# Editing a minibinder against phosphoribosylglycinamide formyltransferase

The target is a bacterial phosphoribosylglycinamide formyltransferase.

Target sequence: MSEDLQPARTEPLKIGVLISGSGTNLQALIDAIDAGTLNAQIVIVISSKPEAKGLLRAQKAGIQTLSLNPGVYENARVANTLIAEELQRAGAEYVVMAGYMRKVTEEILHAFPDRVVNLHPALLPSFVGAHAIRDAFESGVKVTGVTVHFANEEYDRGPIIAQRAVNIEEEDTLETLEERIHEVEHVILPEVVQLISEGRVEVRPNRTVHISR

Starting minibinder: MKELVEKLKREVREEYGDNVTIEEKYVKGKTVLYVHAYKDGREIAPDIIVISENGYYIIRRPP

Predicted complex (target, then binder):
Amino acid sequence: MSEDLQPARTEPLKIGVLISGSGTNLQALIDAIDAGTLNAQIVIVISSKPEAKGLLRAQKAGIQTLSLNPGVYENARVANTLIAEELQRAGAEYVVMAGYMRKVTEEILHAFPDRVVNLHPALLPSFVGAHAIRDAFESGVKVTGVTVHFANEEYDRGPIIAQRAVNIEEEDTLETLEERIHEVEHVILPEVVQLISEGRVEVRPNRTVHISR
Amino acid sequence: MKELVEKLKREVREEYGDNVTIEEKYVKGKTVLYVHAYKDGREIAPDIIVISENGYYIIRRPP
């Protein structure tokens, strides 16, 4: 029986969101906040690409943005230092990687220890890497899923917070599977961030995550 | 740096047409472009582009 329940928050959890593309997971977070089902405030959206369509979603929602041109990433440490500084300046407590396609390095991970949340479209530890949906589809597995985990220095190996299974149907194409996975992502990611906002997510000494009641 | 600055100005003007002004300042070794886009006389897209001497740039949009 856990004795260390966190006090309920009265203020929204302040999060920074990292994107590289369309921002549909960012939009899911925005929508959950607007609906009152997620007690969070997105204090900044940072994109690794100036042309990322997800920036438009943030701007429409009145959220400040920062984008970095690809040249900044020629030195990953420089890019990660800039991002960490901007996240801290904006007052982020947690960082959510929502379709962020660049490597997060120690500059961010040490500024936000056990506070960088990543979403991976597979049932980790299976199908690590950038092509997880395609790899699962082509492998012949009948069940894949979505994993939300804390990022660490070992890509896709941080403590798992939540997982959801997704069936691969016989009539699926890669595209229909991708759509189903994205629908699940849009549900699980706001749910995990809400659990964090409720103080129910604990990384234990053995590096597993406990979700309290 | 001058070529990148002019390229970025062109891209801003292509996006907003005649409804934009760009203020250029030089601050602590960086070129800063303040982009003021307007619609119906109201500002709609205030961007700040910070361009480093190394040719890197970031775009900040205040809330």

All structures and binding effects described here are predicted, not measured.

## Candidate 1: R61L and P62Y

What do R61L and P62Y do at the end of the binder's fourth strand?

Result: Predicted binding is reduced, and the starting design remains the incumbent, the best so far. Binder R61 lies against target Q59, hydrogen-bonds to it, and pairs its backbone with target T65, while binder P62 only grazes target Q64. Leucine has no hydrogen-bonding side chain, which may matter, but the candidate cannot be placed reliably and the edits' effects cannot be separated.

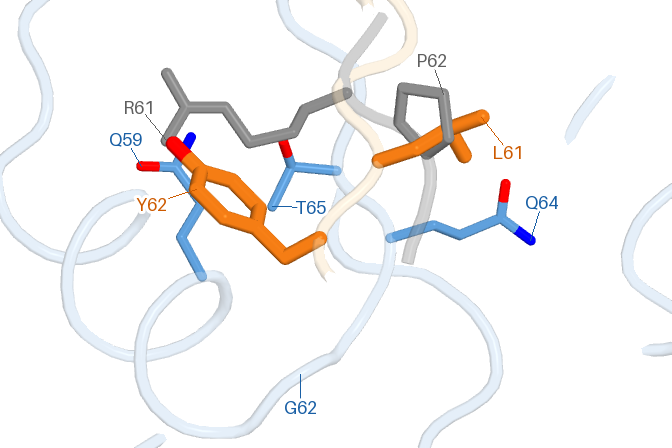
R61L and P62Y with target Q59, G62, Q64 and T65, showing old side chains in gray, new ones in orange and target residues in blue. Here and below, any dashes link polar atoms that lie close in one sampled model; the text counts only contacts that most of the models share.

## Candidate 2: Y56N and R60P

How does the same strand respond to Y56N and R60P?

Result: This candidate greatly underperforms in silico. In the incumbent, Y56 rests on target G71 and V72, and R60 forms a salt bridge with target E86, though near the like-charged R89. Asparagine removes the aromatic surface, and proline removes both the charge and a backbone NH. Either could be responsible, and no dependable pose emerges to distinguish them.

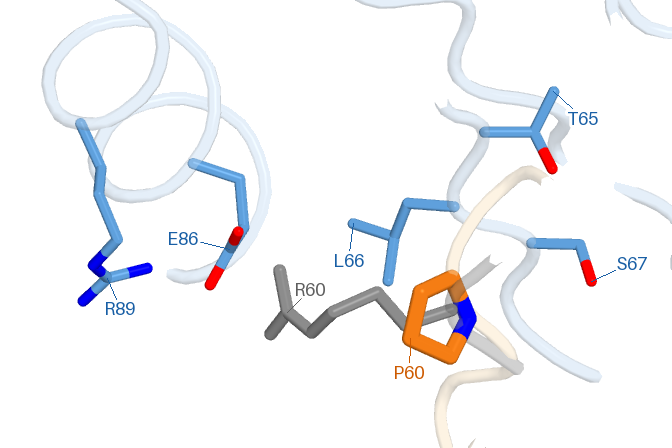
R60P laid onto the earlier design's pose, with target T65, L66, S67, E86 and R89.

## Candidate 3: G17K

What follows when G17K puts lysine into a binder loop?

Result: Predicted binding is greatly improved, and G17K is carried forward. Neither residue makes a steady target contact, yet the pose shifts. Binder Y56 leaves target V72 and takes over from binder Y57, packing against target P50 and N69 and pairing with the N69 backbone. The strand appears to slide by one residue. Replacing a flexible glycine may restrict the loop, but the contacts do not reveal how that would move the strand.

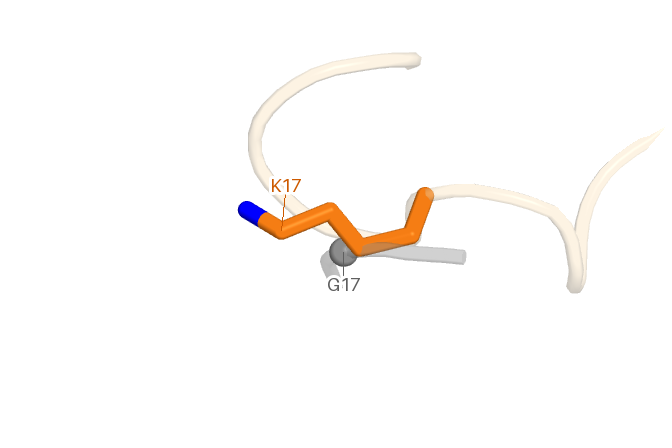
G17K, with no target residue close enough to draw.

## Candidate 4: Y38F

Does Y38F, which removes a hydroxyl from the binder's second strand, matter?

Result: Predicted binding is essentially unchanged, so the incumbent stays. Neither ring steadily touches the target. Elsewhere, binder R60 stops packing against target Q59, at no evident cost.

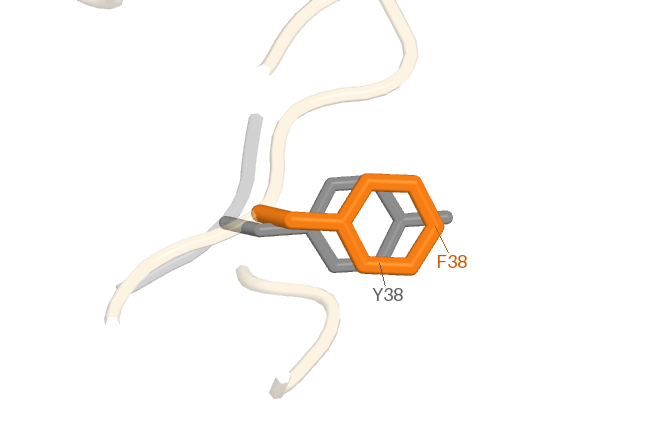
Y38F, with no target residue within drawing range.

## Candidate 5: R61V

How does R61V, placing a short, branched side chain on the fourth strand, fare?

Result: It underperforms the incumbent in silico by a wide margin. Since the shift, binder R61 lies against target Q64, close to the positive R89. Valine should relieve that repulsion, yet the candidate has no reliable pose. Arginine's length or polarity may be worth more than the repulsion costs.

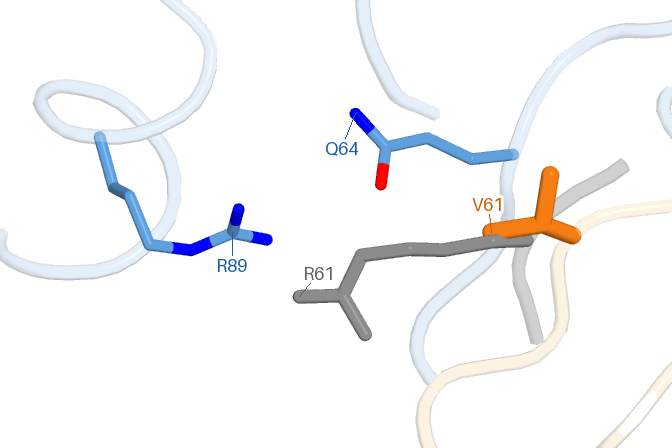
R61V with target Q64 and R89.

## Candidate 6: R60Q

What happens when R60Q makes the neighboring binder position neutral but still polar?

Result: Predicted binding is sharply reduced. In the incumbent, R60 holds the role that R61 first had, packing and hydrogen-bonding with target Q59 and pairing its backbone with T65. Glutamine instead lies against target L66, and the pose moves back toward the starting arrangement, with binder Y57 pairing with target N69. Arginine's reach plausibly helps hold the strand in its shifted alignment.

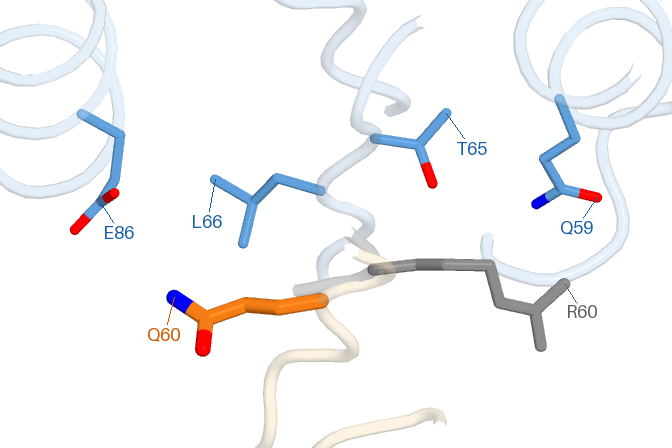
R60Q with target Q59, T65, L66 and E86.

## Candidate 7: E43L and P63A

What comes of combining E43L, in the binder's third strand, with P63A at its C-terminus?

Result: The pair outperforms the incumbent in silico, and both edits are kept alongside G17K. Neither position has a steady target contact before or after, so contacts do not explain the gain. Leucine may suit a strand better than glutamate does, but neither edit can be credited alone.

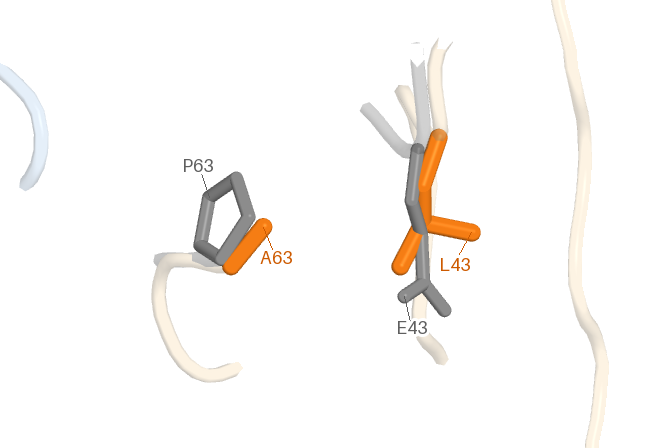
E43L and P63A, with no target residue near enough to show.

## Candidate 8: P46I

What does P46I do in the binder's third strand?

Result: Predicted binding is improved, making this the new incumbent. Position 46 has no lasting target contact with either residue. Elsewhere, binder P62 gains packing against target I63, while binder R61 loses its packing against target Q64. Isoleucine favors strands and supplies the backbone NH that proline lacks, so the benefit may come through a more regular binder sheet.

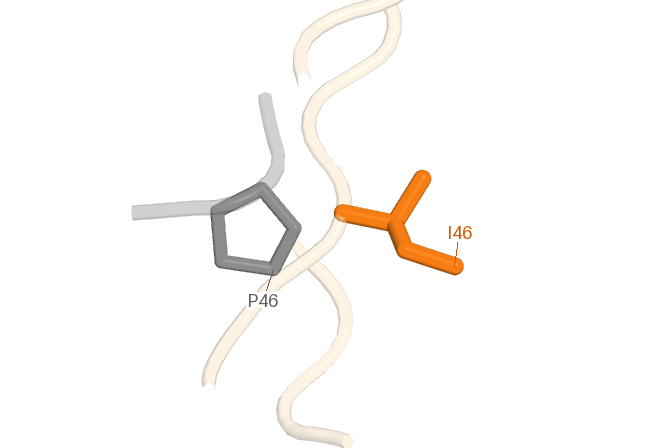
P46I, with no target residue close enough to draw.

## Candidate 9: I59W

How does the fourth strand take the larger side chain of I59W?

Result: The candidate underperforms in silico, and I59 stays. The isoleucine only brushes target T65, L66 and E86, whereas tryptophan hydrogen-bonds to target Q64 and presses against L66. These added contacts do not account for the decline, though the bulky ring may be awkward to accommodate.

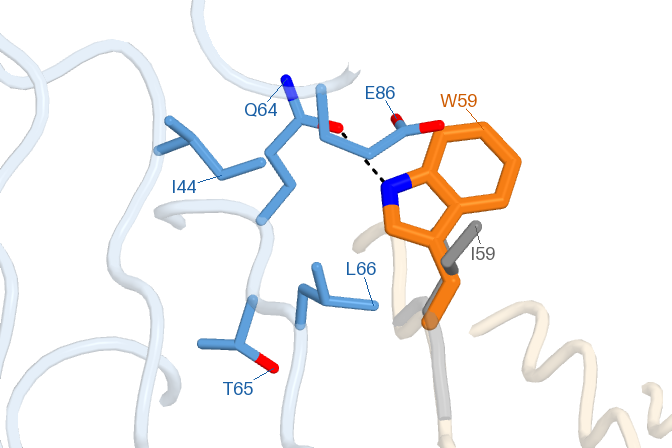
I59W with target I44, Q64, T65, L66 and E86.

## Candidate 10: Y56Q and Y57W

What if Y56Q and Y57W replace the fourth strand's adjacent tyrosines?

Result: Predicted binding is greatly reduced. Binder Y56 packs against target P50 and N69 and makes backbone hydrogen bonds with N69, while binder Y57 covers target L66, L68 and L82. Afterward, Q56 merely skims target N69 and V72, and W57 skims L68 and V72. Both sites loosen, but this pair alone cannot show which edit is responsible.

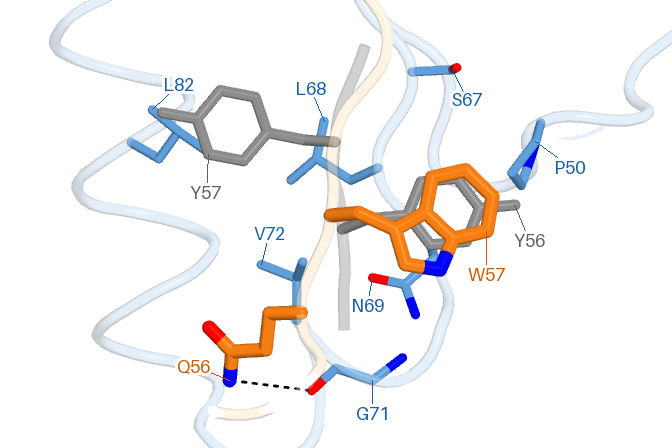
Y56Q and Y57W with target P50, S67, L68, N69, G71, V72 and L82.

## Candidate 11: Y57F

What is the effect of Y57F, which keeps the binder's ring but drops its hydroxyl?

Result: The candidate is about level in silico, and the incumbent keeps Y57. Phenylalanine lies on the same target leucines, L66, L68 and L82. This nonpolar patch appears to use the ring and have little need for the hydroxyl.

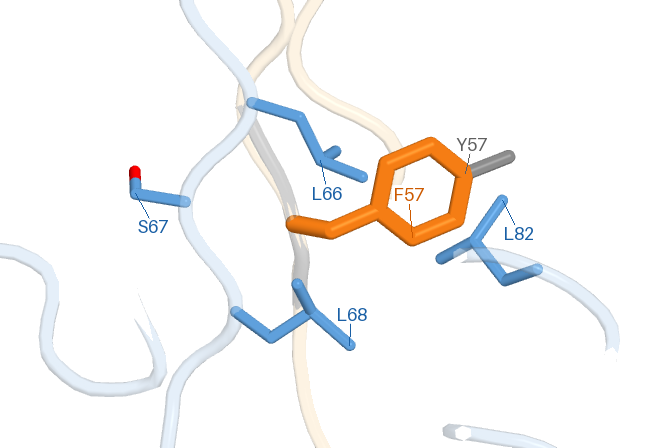
Y57F with target L66, S67, L68 and L82.

## Candidate 12: Y56A

How does the binder fare when Y56A trims that side chain to a methyl group?

Result: Predicted binding is steeply reduced. Alanine keeps the backbone pairing with target N69 but loses the packing against P50 and N69. A new backbone hydrogen bond between binder N54 and target V72 does not make up the difference, suggesting that the tyrosine side chain supplies something backbone pairing cannot.

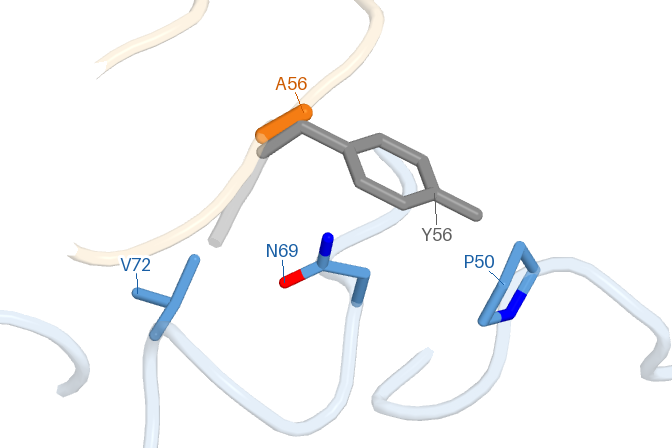
Y56A with target P50, N69 and V72.

## Candidate 13: K28D and N54K

Do K28D and N54K, which alter charges in the binder's loops, make a difference?

Result: Predicted binding is effectively unchanged, and neither edit is kept. Position 28 makes no steady target contact either way. Binder N54 lightly touches target G71 and V72, and lysine adds only a glancing contact with E74, probably too slight for the opposite charges to contribute much.

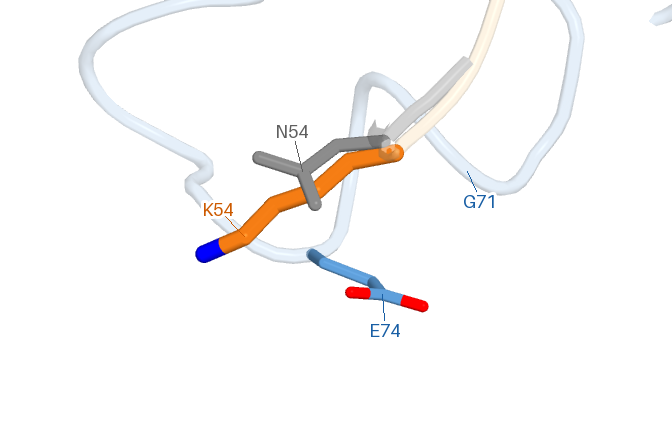
N54K with target G71 and E74.

## Candidate 14: Y56Q

What does Y56Q do on its own, with binder Y57 left in place?

Result: It underperforms heavily in silico. Glutamine retains backbone pairing and packing with target N69, but loses the contact with P50 and a further hydrogen bond to N69. Aromatic rings stack well on proline, and alanine also loses P50, so that contact is a likely reason tyrosine is preferred.

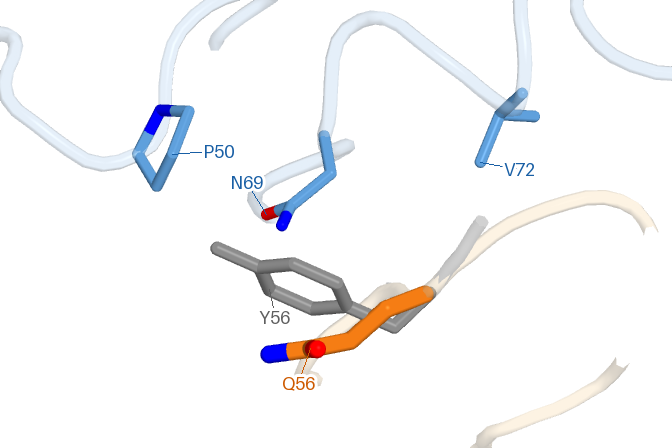
Y56Q with target P50, N69 and V72.

## Candidate 15: Y56S and Y57K

Where do Y56S and Y57K, one small and polar and the other charged, leave the binder?

Result: Predicted binding is greatly reduced. The binder takes a different pose, in which neither new residue steadily contacts the target. Serine is probably too small to cover target P50, and lysine's charge is a poor match for L66, L68 and L82, although their separate effects are unknown.

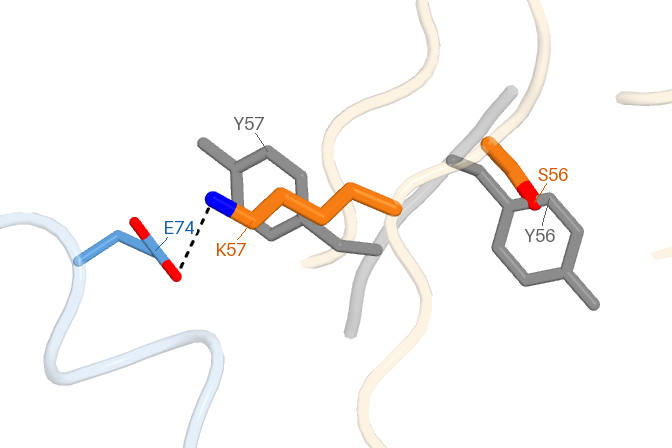
Y56S and Y57K with target E74, the old binder laid onto the new pose.

## Candidate 16: Y57W

What does Y57W do alone, with binder Y56 retained?

Result: Predicted binding is about the same, so the incumbent stands. Tryptophan covers target L66, L68 and L82 as tyrosine does. Together with the large loss from Y56Q alone, this points to position 56 as the main source of candidate 10's decline.

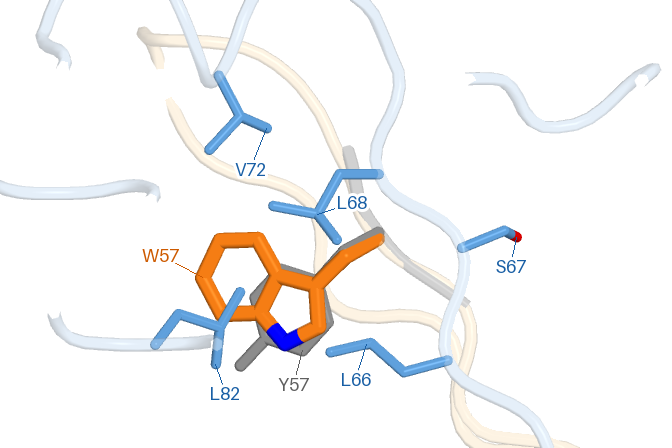
Y57W with target L66, S67, L68, V72 and L82.

## The final design and what this target wants

The overall best is candidate 8, which carries G17K, E43L, P46I and P63A. It far outperforms the starting design in silico, and its interface is predicted with confidence.

Final sequence: MKELVEKLKREVREEYKDNVTIEEKYVKGKTVLYVHAYKDGRLIAIDIIVISENGYYIIRRPA

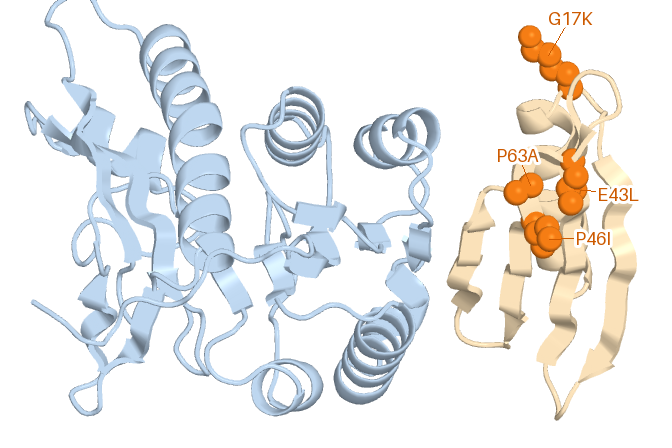
The whole final complex, with the target pale blue, the binder pale orange and side chains that differ from the start as orange spheres.

The predictions favor a binder strand running alongside the target's own, with the backbones of binder Y56, I58 and R60 hydrogen-bonded to target N69, S67 and T65, respectively. At the strand's end, binder P62 rests against target G62, I63 and Q64.

On that strand, they favor tyrosine at 56 to cover target P50 and N69, an aromatic ring at 57 for the leucine patch, and arginine at 60 to reach target Q59. Tyrosine, phenylalanine and tryptophan serve about equally at 57. The predictions argue against small or nonaromatic polar residues at 56, tryptophan at 59, glutamine at 60 and valine at 61.

Every predicted gain comes from edits at positions with no steady target contact. The favored approach is therefore to preserve the contact strand's key side chains and refine the fold that presents them.